The target is the sporulation protein YabP from Oscillospiraceae.

Target sequence: MNENNIQTKPHNVIIDNRRKMELTGVRDVSGFDEQTVSLITEMGGLVIKGTGLHITRLSLDTGDVTVEGNVNAMQYTTAGTPSKGIVSKLFR

Starting nanobody, numbered sequentially along the chain: QVQLVESGGGSVQPGGSLRLSCVVSGYTDSVEYTGWFRQVPGKGLEWVSGIMRSSGSTYYADSVKGRFTISQDNAKNTVYLQMNSLKPEDTAMYYCAAIARDIETRRFYMYWGKGTQVTVSS

Predicted complex (target, then binder):
């Protein structure tokens, strides 16, 4: 029988001096570079903006991620789903 | 699927130097970031240094800034850690790890080497 039917890991974020973010409840990393880290969390999409950003811990089995660098902003978004109305507008 | 093999560890007196190498194989174009980590037995892993593959930007833990230098040679798929002015507290098993996008799932994973021992003792 399926014994893994509930994943209820809490999503927490600890920000230490805007230089280190320790996150739990992370399901996936959708992208990163030195200015942007994009995550899919148990509480939705999360975009972290800053400079010199890099990942110093990535354990998606436990849902733990640590980001270091200079953190300028964080914003929760709708995770991972492009809007079909918006995406169908083409730009050239 | 990325594999990593460290080398270059050994024993050195305080103040000495060592150069670690991490050879990355498999689907190496998927690697975004390579880092060095260390572990003293009975303690957790400590991040030491990292390098972004495409930009070449480097990052260091405060405990090693000014003493350690990370670099890469992408033609050889190798990342180096030059460790100077070594101290007894730098004694640890050193691991390289890479964050890469898996080609089948398109998810990022962290891939680990088996480690190389560094011992700094008088």
């Amino acid at each position: 029988m399926n014994e893994n039917n509930i994943q209820t890991k809490p999503h927490n974020v600890i920000i230490d001096n805007r230089r280190k973010m320790e996150l739990t409840g992370v399901r996936d990393v959708s992208g990163f570079d030195e200015q942007t880290v994009s995550l899919i969390t148990e509480m939705g999409g999360l975009v972290i903006k800053g400079t010199g950003l890099h990942i110093t811990r990535l354990s998606l089995d436990t849902g733990d991620v640590t980001v270091e660098g200079n953190v300028n902003a964080m914003q929760y978004t709708t995770a991972g789903t492009p809007s079909k109305g918006i995406v169908s507008k083409l730009f050239r | 699927q990325v594999q990593l093999v460290e080398s270059g560890g050994g024993s050195v007196q305080p103040g000495g130097s060592l150069r670690l190498s991490c050879v990355v194989s498999g689907y190496t174009d998927s690697v975004e970031y390579t880092g060095w980590f260390r572990q003293v037995p009975g303690k957790g892993l400590e991040w030491v240094s990292g390098i972004m593959r495409s930009s070449g930007s480097t990052y260091y833990a405060d405990s090693v800034k000014g003493r350690f230098t990370i670099s890469q040679d992408n033609a050889k798929n190798t990342v180096y850690l030059q460790m100077n002015s070594l101290k007894p507290e730098d004694t640890a098993m050193y691991y390289c790890a890479a964050i890469a996008r898996d080609i089948e799932t398109r998810r990022f994973y962290m891939y680990w080497g088996k480690g190389t021992q560094v011992t700094v003792s008088s």

All structures and binding effects described here were predicted by computation, not measured.

## Trial 1: S55Y

The first substitution put tyrosine in place of the nanobody's S55, a CDR2 residue hydrogen-bonded to target E34. Computed binding went down, and the starting design remained the current lead. The variant could not be placed reliably, but a bulky ring may have been a poor replacement for that short polar contact.

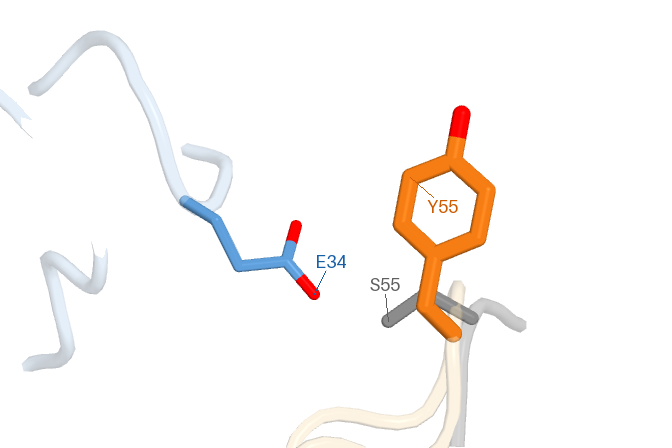
S55Y beside target E34, with the old side chain in gray, the new one in orange and the target in blue. These views use one predicted model apiece and draw its polar contacts as dashes; the text goes by what most predictions agree on, which may be fewer bonds.

## Trial 2: M52E/Y109N

M52 in CDR2 rested against target F32, D33 and E34, while Y109 in CDR3 grazed target L58. Replacing both was predicted to be strongly deleterious. No dependable complex emerged. Glutamate beside two acidic target residues is a plausible culprit, though neither substitution was tested alone.

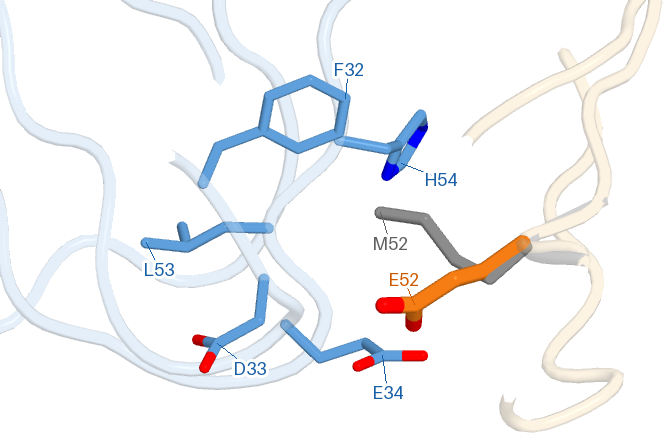
M52E laid onto the earlier design's pose, near target F32, D33, E34 and H54.

## Trial 3: I99T/F108P

Two CDR3 residues changed together: I99, which touched target F32, I55 and L58, and F108, which lay against target V29 and F32. The variant was predicted to bind far worse. Its position on the target was uncertain. Lost hydrophobic packing or a loop distorted by proline could each be responsible.

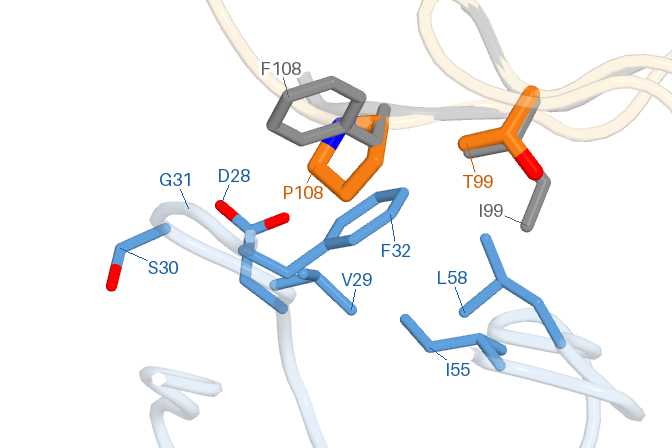
I99T/F108P laid onto the earlier design's pose, near target V29, F32, I55 and L58.

## Trial 4: R101S

R101 in CDR3, which only brushed target S30, was shortened to serine. Predicted binding was weaker. The model settled on no trustworthy arrangement, and so light an original contact does little to explain the loss.

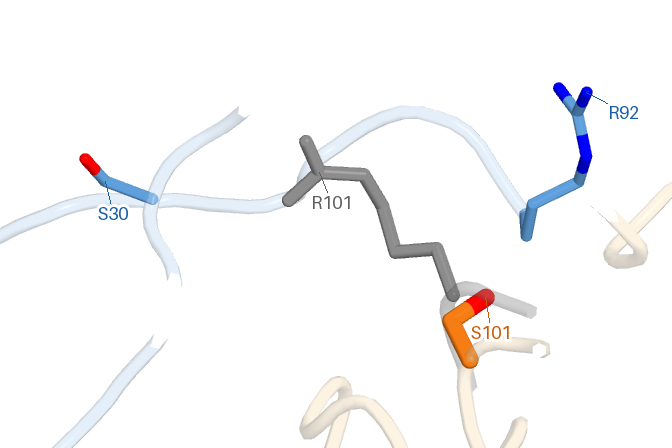
R101S with target S30 and R92.

## Trial 5: Y109F

This substitution removed the hydroxyl from the nanobody's Y109, at the fringe of target L58. It was expected to hurt, so the starting design was still the current lead. The variant's contacts could not be established, and the cause is unclear.

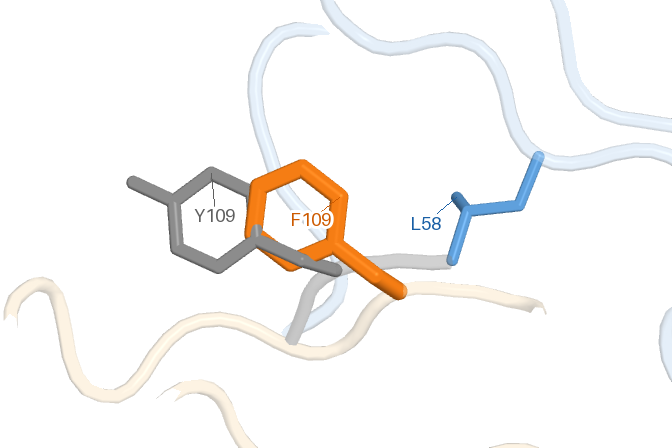
Y109F beside target L58.

## Trial 6: M52F

The nanobody's M52, lying against target F32, D33 and E34, became phenylalanine. Computed binding went up, and this variant became the current lead. F52 kept those neighbors and also reached target H54. A rigid, uncharged ring probably filled the space near the target's aromatic side chains better than flexible methionine did.

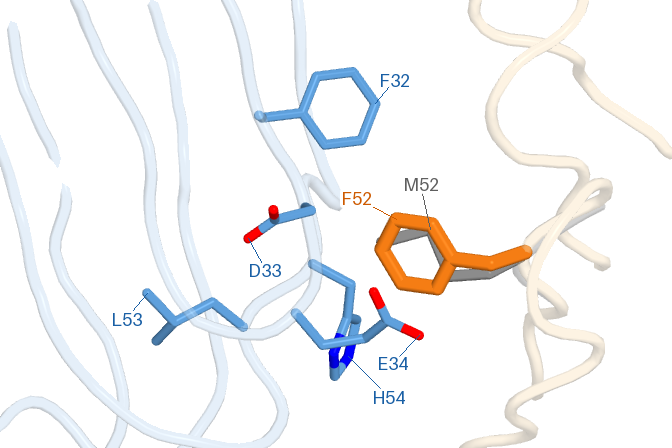
M52F among target F32, D33, E34, L53 and H54.

## Trial 7: S57Y

Tyrosine replaced S57 in CDR2, which sat against target E34 and hydrogen-bonded to it. The substitution was predicted to be deleterious. Y57 made only glancing contact with E34, and the nanobody's S55 lost its own hydrogen bond to that residue. The larger side chain seems to have disrupted the polar contacts around the carboxylate.

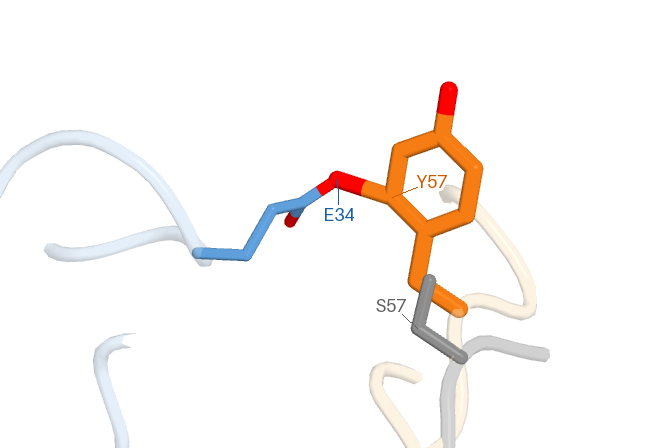
S57Y beside target E34.

## Trial 8: Y33K

In CDR1, Y33 leaned on target F32 and H54. With lysine there, predicted binding was much weaker. No reliable binding geometry was found, but a positively charged side chain may be a poor match for this spot.

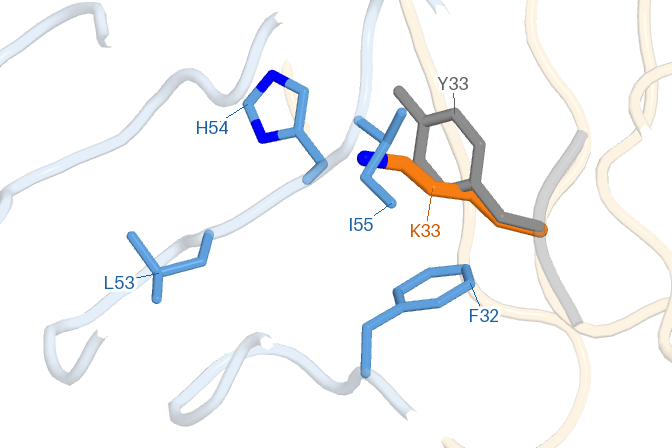
Y33K laid onto the earlier design's pose, near target F32, H54 and I55.

## Trial 9: M110E

In the current lead, M110 of CDR3 lightly touched target I55, T56 and L58. Changing it to glutamate was predicted to be neutral, and the substitution was not kept. E110 packed against target L58. Elsewhere, the nanobody's Y33 and F108 gained contacts while its E32 and R107 lost some, so the effects may have cancelled.

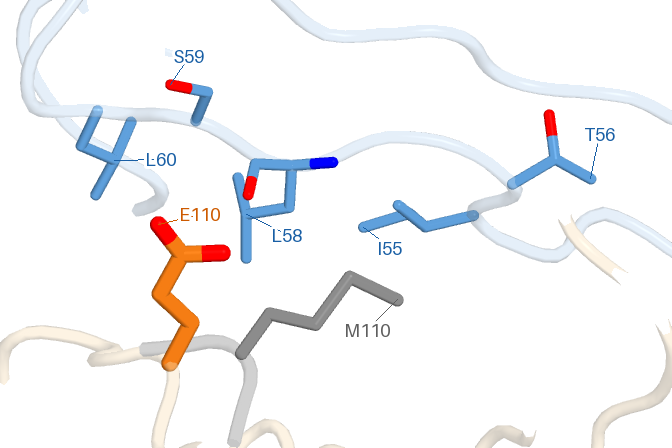
M110E near target I55, T56 and L58.

## Trial 10: M110W

The same methionine, loosely held beside target I55, T56 and L58, next became tryptophan. This variant was predicted to bind worse. W110 lay against target L58 and hydrogen-bonded to its backbone. However, the nanobody's E32 and F108 lost their packing with target F32, and its R101 lost a hydrogen bond to the backbone of target S30. Accommodating the large ring apparently cost more than it gained.

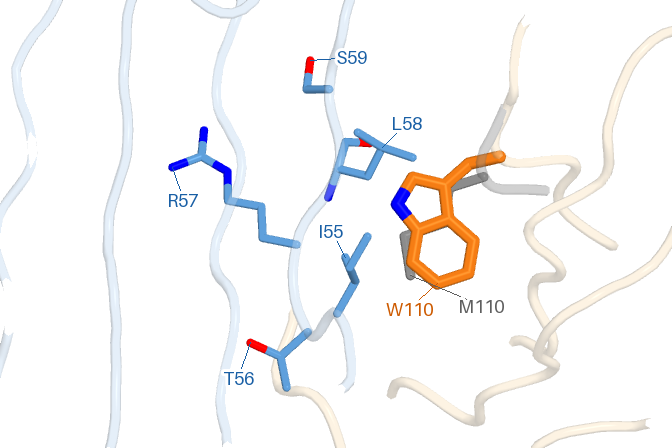
M110W along target I55 through S59.

## Trial 11: I99R/A100G

This CDR3 pair altered I99, nestled against target F32, I55 and L58, and A100, which had no consistent target contact. Computed binding fell sharply. The complex could not be modelled with confidence. Arginine may have forced a charge into a hydrophobic patch, or glycine may have loosened the loop.

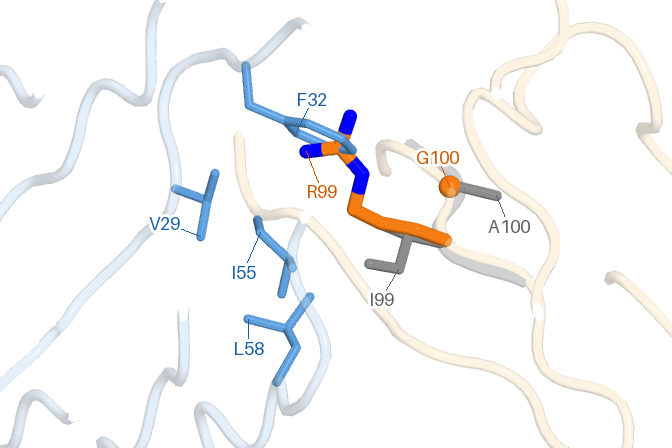
I99R/A100G laid onto the earlier design's pose, near target V29, F32, I55 and L58.

## Trial 12: S57D

Aspartate replaced the nanobody's S57, a hydrogen-bond partner of target E34. The substitution was expected to hurt badly. Although no dependable structure resulted, the likely reason is that a hydrogen-bond donor gave way to a negative charge facing another negative charge.

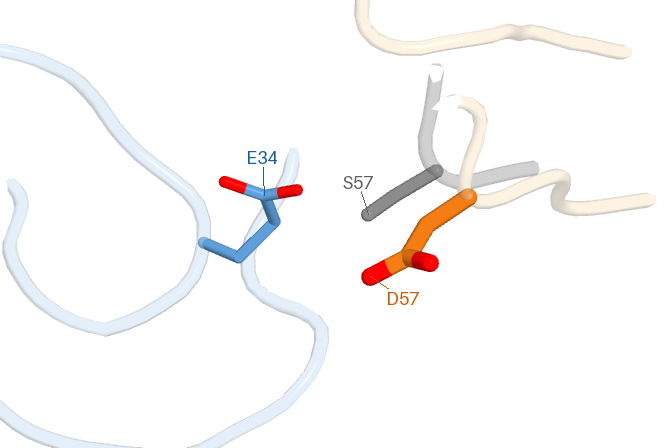
S57D beside target E34.

## Trial 13: E32A/S55R

E32 in CDR1 touched target F32, and S55 in CDR2 hydrogen-bonded to target E34. Changing both was predicted to be beneficial, and the pair joined M52F in the current lead. R55 formed a salt bridge with E34, while A32 made no lasting contact. The nanobody's F108 spread onto target S30 and G31, though its R101 lost the hydrogen bond to the S30 backbone. Arginine offers an acidic surface a complementary charge that tyrosine did not, but removing the glutamate may also have mattered.

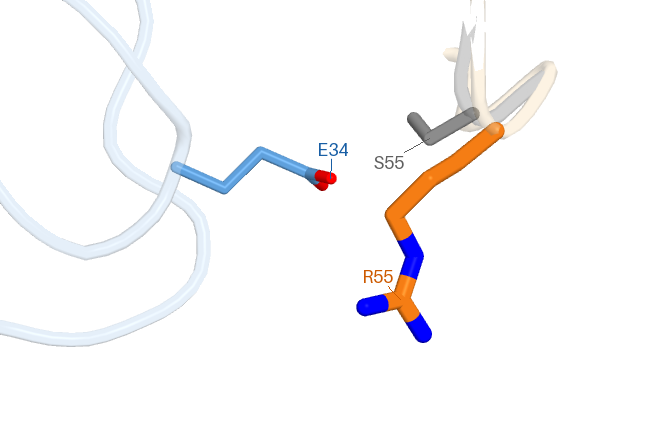
S55R beside target E34.

## Trial 14: R106S

R106 in CDR3 had no regular partner on the target. With serine in its place, predicted binding was stronger, and the substitution was carried forward. S106 only skimmed target S30, but its neighbors gained packing: R107 with target S30, and Y109 with target L60. The smaller residue may have let the loop settle closer.

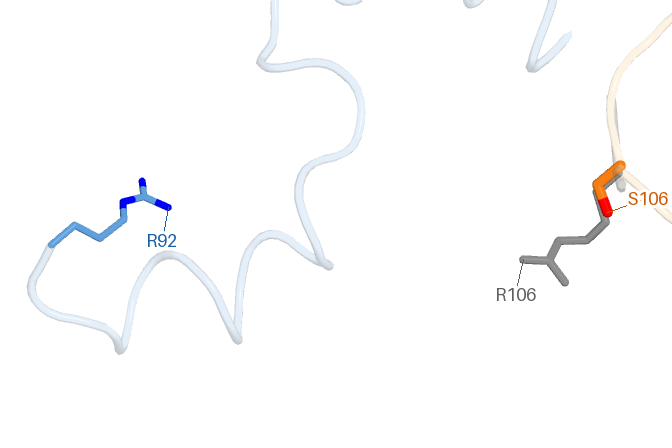
R106S with target R92.

## Trial 15: Y33E

The nanobody's Y33, still against target F32 and H54, became glutamate. The variant was predicted to bind better and took over as the current lead. E33 kept the F32 contact and hydrogen-bonded to the backbone of target I55, while neighboring A32 also came to rest on target F32. Glutamate can accept a hydrogen bond from a backbone amide and lysine cannot, which may explain their opposite outcomes, although they were tried in different designs.

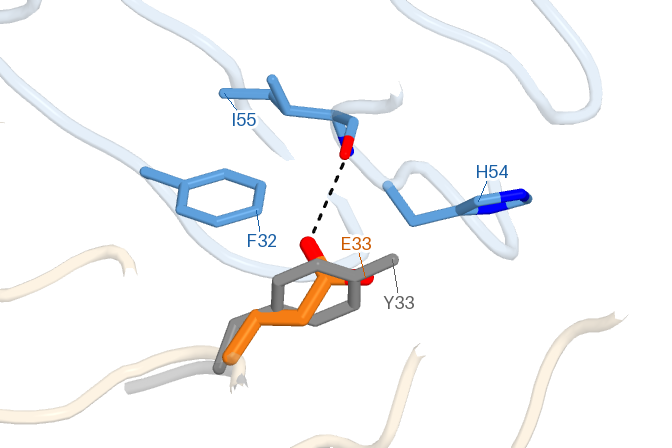
Y33E near target F32, H54 and I55.

## Trial 16: F52W

Tryptophan replaced the nanobody's F52, which contacted target F32, D33, E34 and H54. Computed binding dropped steeply. W52 gained a hydrogen bond to the backbone of target L53 but lost H54, and the nanobody's Y59 no longer packed against target E34. The larger ring probably did not fit the space that suited phenylalanine.

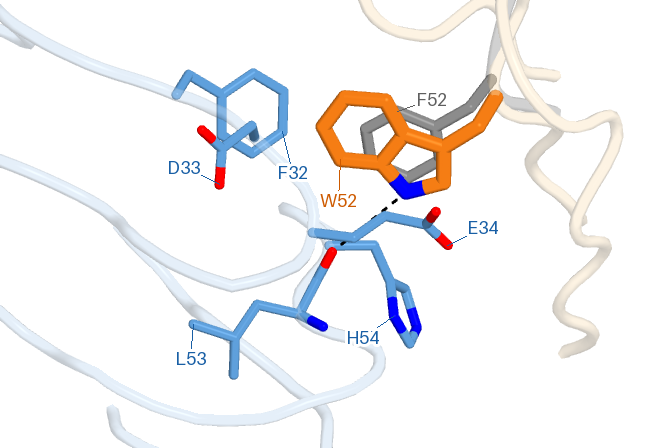
F52W among target F32, D33, E34, L53 and H54.

## What this target wants from a binder

The best design came from trial 15. It carried E32A/Y33E/M52F/S55R/R106S and was predicted to bind far better than the starting nanobody, with a confidently modelled interface.

Final sequence: QVQLVESGGGSVQPGGSLRLSCVVSGYTDSVAETGWFRQVPGKGLEWVSGIFRSRGSTYYADSVKGRFTISQDNAKNTVYLQMNSLKPEDTAMYYCAAIARDIETSRFYMYWGKGTQVTVSS

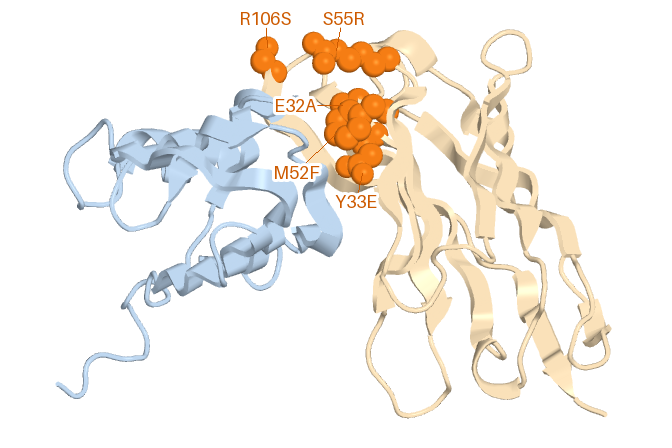
The final complex, with the target in pale blue, the nanobody in pale orange and the side chains that differ from the start as orange spheres.

The predictions favor hydrophobic cover around target F32, I55 and L58. The nanobody's I99 and F108 supplied much of it, and F108 also made a backbone-to-backbone hydrogen bond with target V29. At binder position 52, phenylalanine was favored over both methionine and tryptophan. Framework residues F37, W47 and Y59 covered the area around target H54 and T56, and R107 in CDR3 formed a salt bridge with target D28, though none of these was varied.

Near target E34, the predictions favor hydrogen-bond donors, especially a small serine at binder position 57. Arginine at 55 was favored together with alanine at 32, although its salt bridge was not among the final model's contacts. Binder position 33 did best with a glutamate reaching the target backbone, and 106 did better with serine than arginine.

The predictions argue against aspartate at binder position 57, tyrosine at 55 or 57, lysine at 33 and tryptophan at 52 or 110. They also favor keeping R101 and Y109, despite their light initial contacts. Polar replacements for I99 look risky, though they were tried only alongside other substitutions.